# Side-chain swaps in a nanobody against a Bacillus DUF960 protein

The target was a DUF960 domain-containing protein from Bacillus.

Target sequence: MKIFNLYRQCYGTASIDKILPSIITKSIWDFFKTQIIMRSNTKSLLSYKHIFNLKLEDNYLVLNYQQENLDFEIRSKTNVIVDNLPMEQSIWIIDNGKSFIMMLPSDY

Starting nanobody, numbered sequentially: QVQLQESGGGLVQAGGSLRLSCAASGRTSSILAMAWFRQTPGKEREFVAAIDVRFGSNLYADSVKGRLTISRGNAKNTVSLQMNVLKPDDTAVYYCAALTLRRNDFSNYWGQGTQVTVSS

Co-folded model of the target and the binder:
């Protein structure tokens, strides 16, 4: 079964491009796309708002993923080594019906 | 093209355990996740569990949480399903799936299935 074409509809705001290195945004997108394909194979609803809280553990990027109004939280320690994360950062991916847009909460 | 080979099915008494394995071969670089589904005759294929092959996060159907565990295997592109406290309702053909993204298309590849039979 063909599930969904996500690749061509993923955008980041200018604010994201200024704040986050591409290795981090790519890691978030890779994680997100895998979550979508896995969950699209269930009968579960997908929220329009996907929340990533970023932090470092032993210089590895850690993603904490939630969907608004759904009762789950996924923490994933990635293999991405980051020397410095400017601050603990909340990143949203918003489904506006046509595309997925990665943004800061202040961009909303 | 992705080929999948399941193993580990069989007959077990209720309350028992089985461990299923699935190995992927071929164009495996496009695989984002591997999953298990199951099917009983006359019903549509039901999602059981999935695992992100890169990040290791997993997802379970509510009906199997706490009893079935999906994990990455020791070999590359291998996943397993540990099945504990099996019930007669778990009787089904279990299919391994590779959930892939290539270009702009998500596609599922399926194994031939392995029978699990749980007797009372």

All structures and effects on binding were computed, and none has been tested experimentally.

## D52→L + F55→L

Versus the starting design, D52→L + F55→L was predicted to bind far worse. In the binder's CDR2, D52 had rested against target T34, and F55 against target D30, F31 and T78. The mutant had no reliable placement on the target. Losing a broad aromatic face or a small polar group could have been responsible.

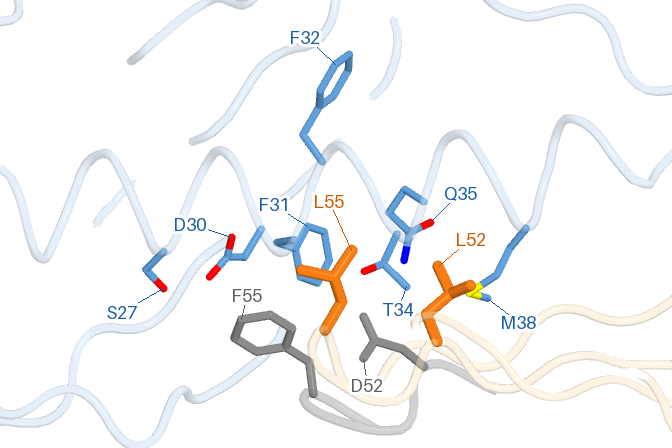
D52→L + F55→L overlaid on the earlier pose near target D30, F31 and T34, with old side chains gray, new ones orange and target residues blue. Each close-up shows one of several predicted models, with close polar atoms joined by dashes; the text follows the consensus of the predictions, so the two can differ.

## F55→L + N104→T

The binder was changed by F55→L + N104→T, and a large impairment of binding was predicted. Binder N104, in CDR3, had lain against target Y7, but the mutant's pose was too uncertain to assign new contacts. The recurrence of F55→L cast suspicion on that swap without isolating it.

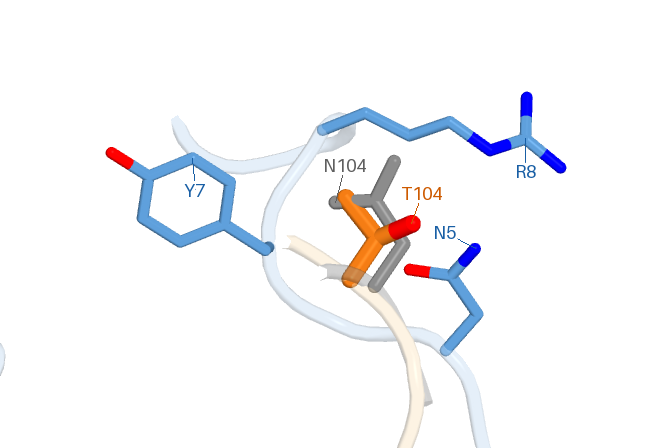
N104→T overlaid on the earlier pose beside target N5, Y7 and R8.

## A50→Q + F106→M

Within the binder, A50→Q + F106→M sharply decreased the predicted affinity. A50 in CDR2 had touched target M38, while F106 in CDR3 had covered the hydrophobic target residues F4, L6 and I37. No dependable pose emerged. Glutamine may have been too long and polar for a site occupied by a methyl group.

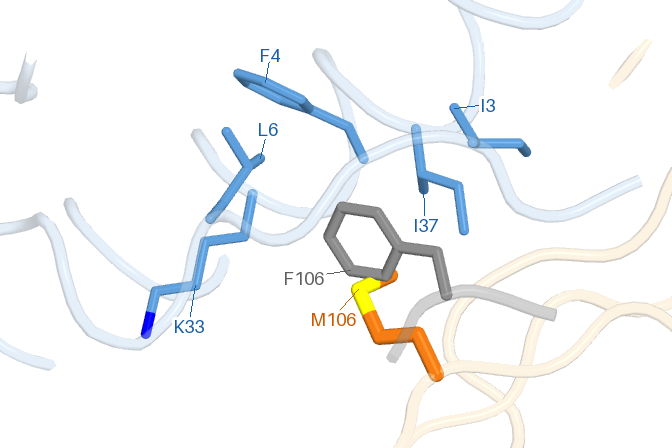
F106→M overlaid on the earlier pose among target F4, L6 and I37.

## L32→W + I51→P

Compared with the incumbent, still the starting design, L32→W + I51→P was expected to bind much more weakly. Binder L32 in CDR1 had met target T34, and binder I51 had only grazed target M38. The mutant could not be placed with confidence. Tryptophan may have crowded the target helix, or proline may have distorted the base of CDR2.

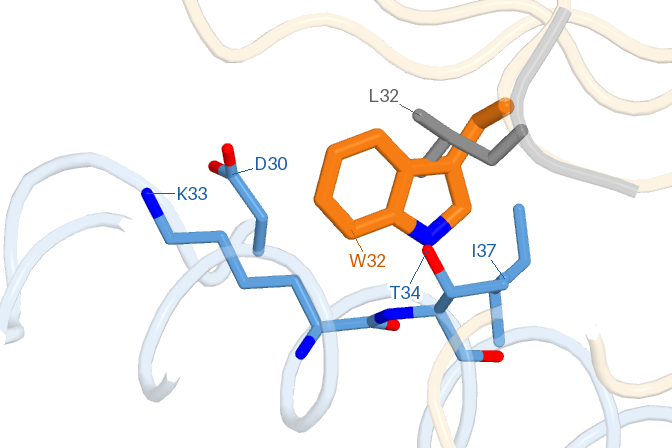
L32→W overlaid on the earlier pose near target D30, K33, T34 and I37.

## F106→V + N108→R

With F106→V + N108→R in CDR3, the modelled result was enhanced binding, and this mutant became the incumbent. Binder V106 packed against target I3, F4 and I37 and formed backbone hydrogen bonds with I3 and F4. Binder R108 retained the asparagine's hydrogen bond to target N41, touched target I3 and added a backbone bond to target M1.

Binder N104 moved from target Y7 to a backbone bond with target L6, and binder L101 reached target I37. Losses included the salt bridge from binder E44 to target K43. The pattern suggested that CDR3 had paired with the target's N-terminal strand, an arrangement that valine's preference for extended backbones would suit, although neither swap was tested alone.

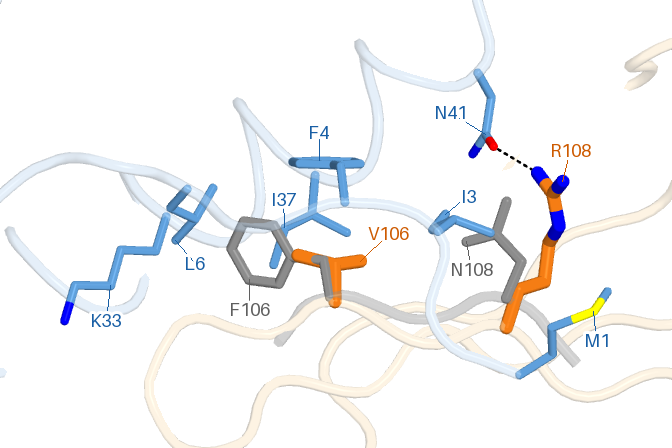
F106→V + N108→R with target M1, I3, F4, I37 and N41.

## L99→Y + S107→T

The CDR3 swaps L99→Y + S107→T increased the computed affinity and were carried forward. Binder Y99 kept the leucine's contact with target I37, reached target I3 and hydrogen-bonded to target N41. Binder T107 packed against target M1 and K2, which serine had only brushed. Tyrosine offered both a ring and a polar tip, and threonine favors strands, so either could have contributed.

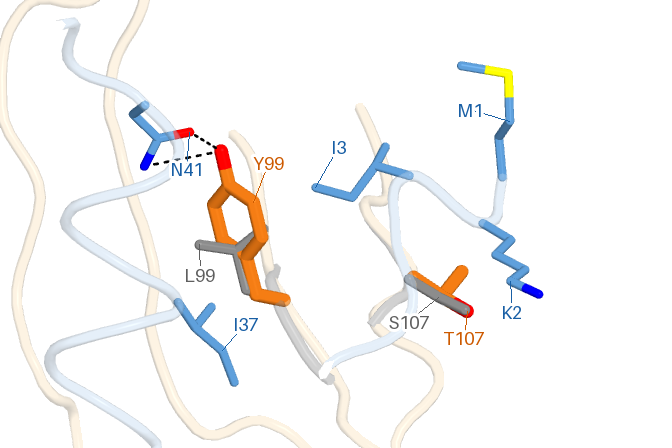
L99→Y + S107→T with target M1, K2, I3, I37 and N41.

## F55→K + D105→E

Against the incumbent, F55→K + D105→E was predicted to bind far worse. Binder F55 had packed on target D30, F31 and T78, with a hydrogen bond involving backbone to target S76. Binder D105 had formed a salt bridge with target K2 and a hydrogen bond to target N5. No trustworthy pose remained. Since glutamate preserved the charge, replacing the ring with lysine seemed the likelier cause.

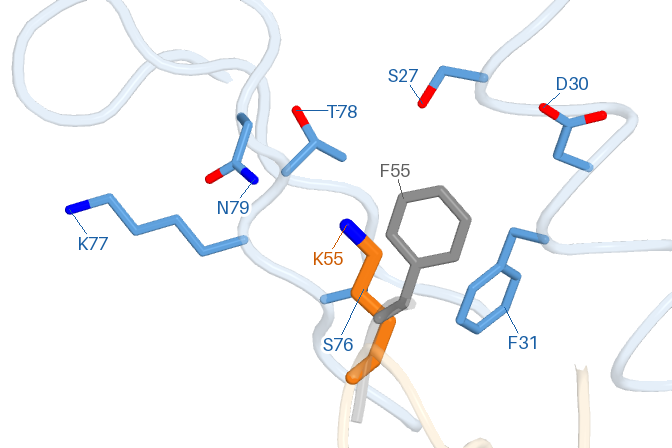
F55→K near target D30, F31, S76 and T78.

## L101→M + T107→V

Introducing L101→M + T107→V had essentially no net effect on predicted binding, and the incumbent was kept. Binder M101 preserved the leucine's contacts with target L6 and I37 and added target K33. Binder V107 held target M1 but lost K2. Both swaps roughly conserved size, which may explain why they were tolerated.

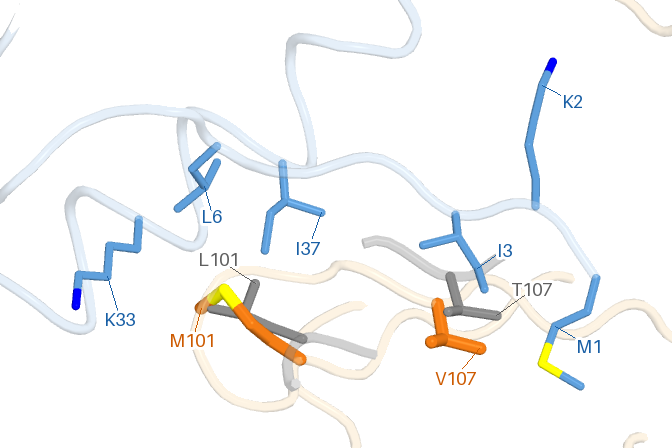
L101→M + T107→V with target M1, K2, L6, K33 and I37.

## L32→V + D52→N + R54→V + S57→T

Together, L32→V + D52→N + R54→V + S57→T greatly decreased the modelled affinity. Binder V54 gave up the arginine's salt bridge to target D30, and binder L59 lost target T42. However, binder V32 packed on target T34, binder N52 hydrogen-bonded to T34 and touched target M38, and binder T57 kept the serine's bond to target Q35 while reaching I74. These mixed changes did not readily explain so large a decline.

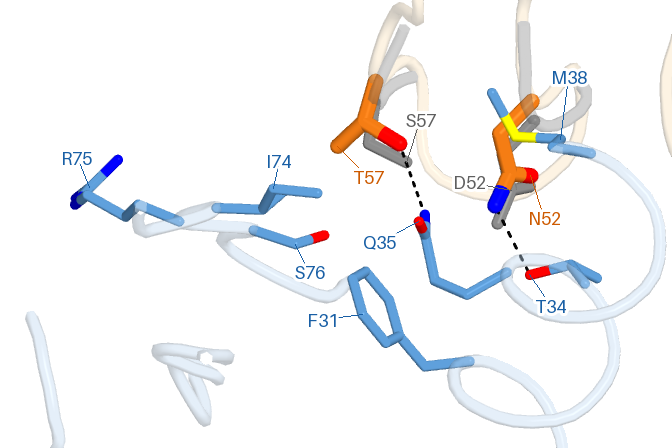
D52→N + S57→T with target F31, T34, Q35, M38 and I74.

## L32→V + V53→L + R54→N + S57→T

Versus the incumbent, L32→V + V53→L + R54→N + S57→T was predicted to bind better, and all four swaps were retained. Binder T57 kept the hydrogen bond to target Q35 and packed against target F31 and I74, plausibly through its added methyl group. Binder N104 gained a bond to the backbone of target Y7. Binder V32 made only glancing contact, and L53 and N54 made none that persisted.

The salt bridge to target D30 was therefore dispensable here. The preceding mutant had also lost it and had shared L32→V + S57→T, which pointed to D52→N or R54→V as its liability, or to a benefit from V53→L here.

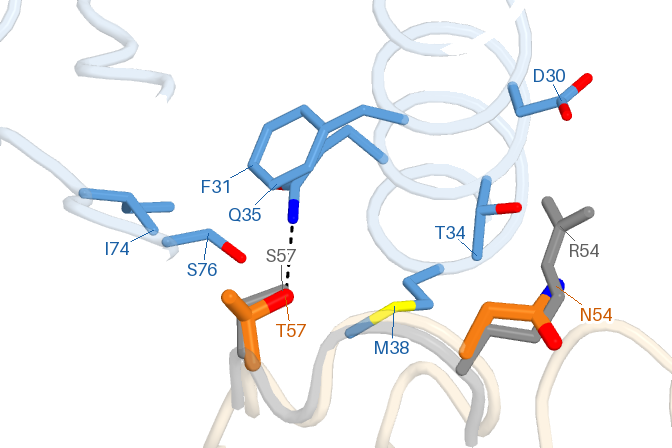
R54→N + S57→T with target D30, F31, Q35 and I74.

## A50→S + F55→L + Y99→D + T107→I

The binder received A50→S + F55→L + Y99→D + T107→I, and predicted binding was severely impaired. The original residues had contacted target M38, F31, I37 and M1, respectively, and the mutant found no convincing pose. Removing two rings and placing polar groups beside hydrophobic target residues offered several possible causes.

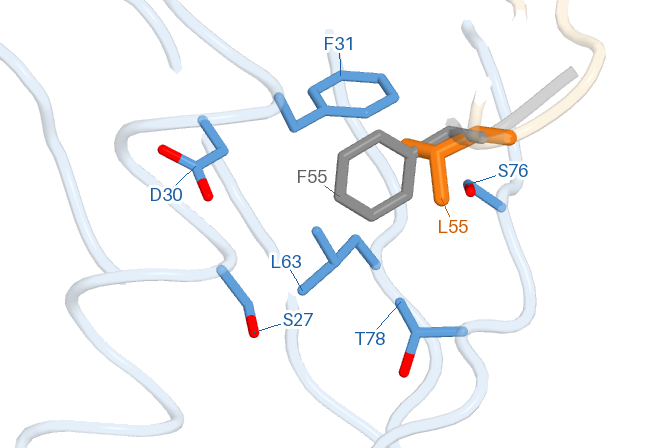
F55→L near target D30, F31, L63 and T78.

## R102→V + D105→I

In CDR3, R102→V + D105→I left the expected affinity about the same and was not adopted. Binder position 102 had no lasting target contact before or after. Binder I105 only skimmed target N5, to which aspartate had hydrogen-bonded. Binder N104 lost its bond to target Y7, while binder F55 gained target S27. The hydrogen bond to target N5 thus appeared to be nonessential.

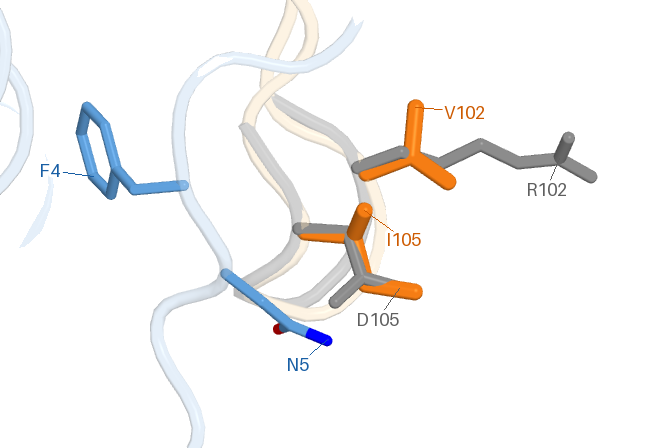
R102→V + D105→I with target F4 and N5.

## A50→L + D52→L + Y99→I + V106→I

Relative to the incumbent, A50→L + D52→L + Y99→I + V106→I was computed to bind far worse. Binder A50 and D52 had sat against target M38 and T34, and binder V106 against F4, L6 and I37. The new pose was unreliable. Isoleucine could not reproduce the bond from binder Y99 to target N41, and leucines may have crowded the helix, so added hydrophobicity was no guarantee of fit.

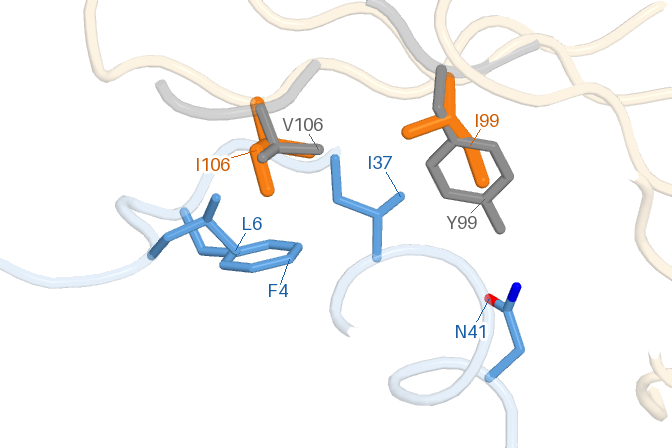
Y99→I + V106→I overlaid on the earlier pose with target F4, L6, I37 and N41.

## I51→L + D105→R

After I51→L + D105→R, binding was predicted to be largely unchanged, and the incumbent stood. Binder L51, like isoleucine, scarcely reached target M38. Binder R105 exchanged the hydrogen bond to target N5 for packing on target I3, and binder N104 again lost its bond to target Y7. Tolerance of a charge reversal suggested that position 105 did not need an acid.

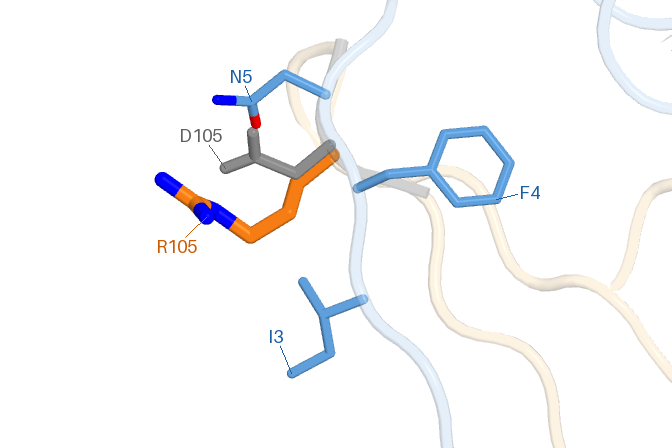
D105→R beside target I3, F4 and N5.

## F55→Q + R108→W

The F55→Q + R108→W change markedly lowered the predicted affinity. In the incumbent, binder R108 by then only brushed target M1 and N41, whereas binder F55 still covered target D30, F31 and T78. The mutant's position on the target was uncertain. Loss of the phenyl ring was again a plausible cause, although tryptophan's bulk could also have interfered.

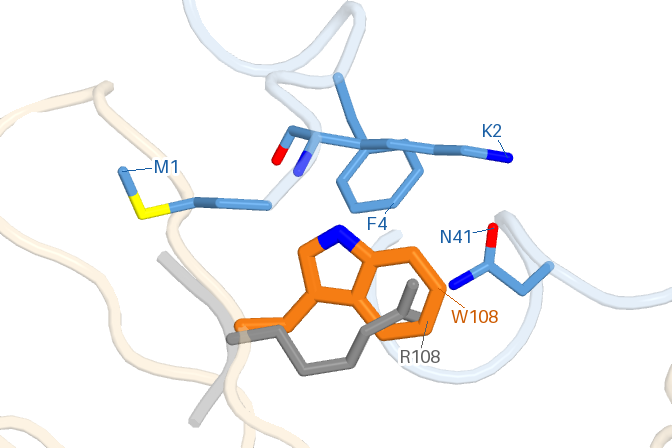
R108→W near target M1, K2, F4 and N41.

## A50→S + Y99→S + D105→K + R108→L

Versus the incumbent, A50→S + Y99→S + D105→K + R108→L was expected to bind far worse. No credible pose was obtained. Arginine had been tolerated at binder position 105, and R108 had little contact to lose. Suspicion therefore fell on the serines, one placing a hydroxyl by target M38 and the other probably too short to span target I37 and N41.

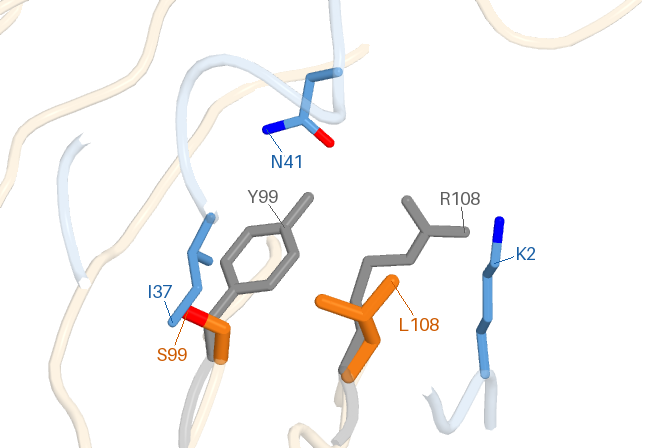
Y99→S + R108→L overlaid on the earlier pose with target K2, I37 and N41.

## F55→S + L101→F + R108→Y + Y109→L

The binder was altered by F55→S + L101→F + R108→Y + Y109→L, with a large predicted loss of binding. Binder S55 touched target F31 but no longer D30 or T78. Binder F101 kept target K33 and I37 but lost L6, and binder L109 lost target M1. Binder N104 also lost its bonds to the backbones of target L6 and Y7. Gains, including a hydrogen bond from binder Y108 to target N41, apparently could not offset the erosion of both CDR2 and CDR3 contacts.

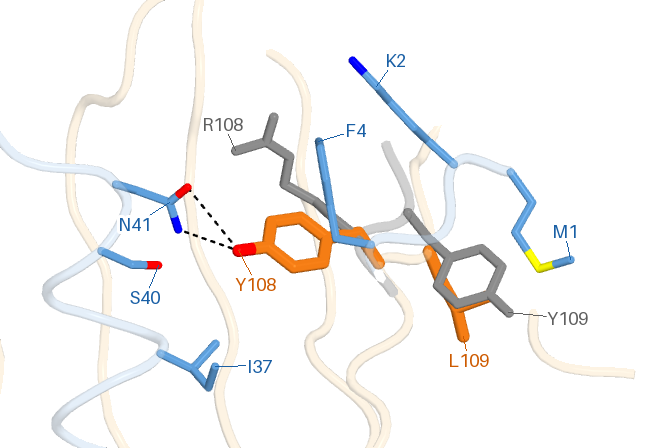
R108→Y + Y109→L with target M1, K2, F4 and N41.

## A50→G + R103→F + N104→D + V106→T

Within the binder, A50→G + R103→F + N104→D + V106→T decreased the modelled affinity. Binder G50 barely reached target M38, and binder F103, replacing an unengaged arginine, only grazed target K33. Binder D104 lost the asparagine's hydrogen bonds to target L6, Y7 and K33. Binder T106 kept target I37 but lost L6 and both its packing and backbone bond with F4. CDR3 appeared to have loosened from the target strand, perhaps because aspartate lacks a side-chain donor and threonine is more polar than valine.

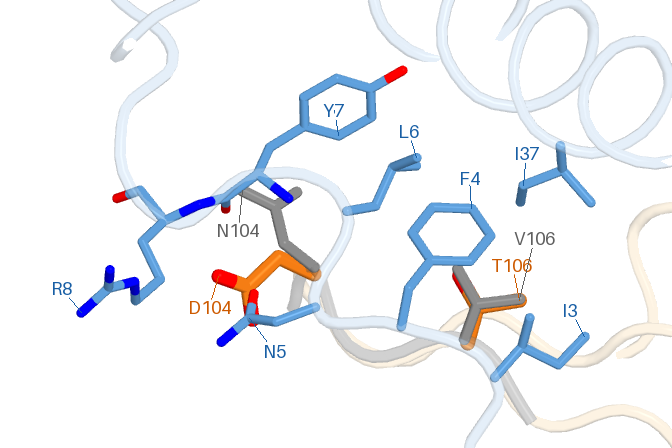
N104→D + V106→T with target F4, L6, Y7 and I37.

## A33→M + F55→L + Y99→H + Y109→N

Against the incumbent, A33→M + F55→L + Y99→H + Y109→N was predicted to bind much worse. Binder A33 in CDR1 had packed on target M38, and the three aromatics on target F31, I37 and M1, respectively. The mutant yielded no secure pose. Methionine may have overfilled the alanine's site, but the simultaneous aromatic swaps prevented attribution.

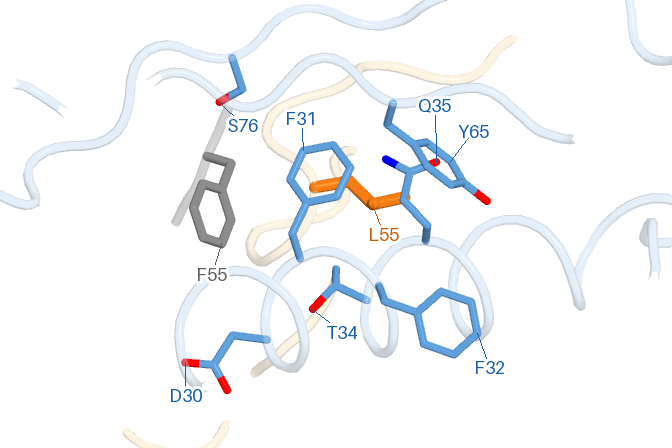
F55→L overlaid on the earlier pose near target D30, F31, T34 and Q35.

## The best design and the target's preferences

The best design carried L32→V + V53→L + R54→N + S57→T + L99→Y + F106→V + S107→T + N108→R. It had a confidently modelled interface and was predicted to bind far better than the starting nanobody.

Final sequence: QVQLQESGGGLVQAGGSLRLSCAASGRTSSIVAMAWFRQTPGKEREFVAAIDLNFGTNLYADSVKGRLTISRGNAKNTVSLQMNVLKPDDTAVYYCAAYTLRRNDVTRYWGQGTQVTVSS

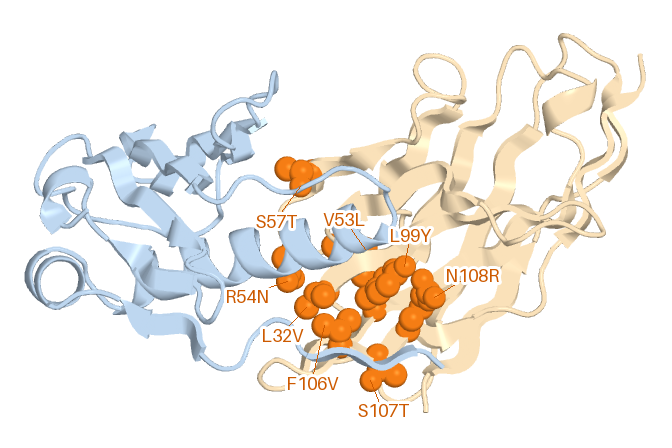
The whole final complex, with the target pale blue, the binder pale orange and side chains differing from the start as orange spheres.

The predictions favored a CDR3 lying along the target's N-terminal strand, with backbone bonds from binder V106 to target F4 and from binder N104 to target L6. They favored a compact hydrophobe at 106, an amide at 104, and leucine or methionine at 101 beside target L6 and I37. Tyrosine at 99 linked target I37 and N41, while binder T107 and Y109 covered target M1.

Along the target helix, the favored binder had alanines at 33 and 50 against M38, aspartate at 52 against T34, and phenylalanine at 55 over D30 and F31. Threonine at 57 combined a hydrogen bond to target Q35 with nonpolar packing. Binder L59 and framework residues F37 and F47 covered the end of the helix, but were never varied.

Binder positions 102 and 105 appeared permissive, and the salt bridge from 54 was unnecessary. The swaps to avoid were replacements of binder A50, D52, F55 or Y99, since every mutant containing one was predicted to bind worse, although each also carried other swaps.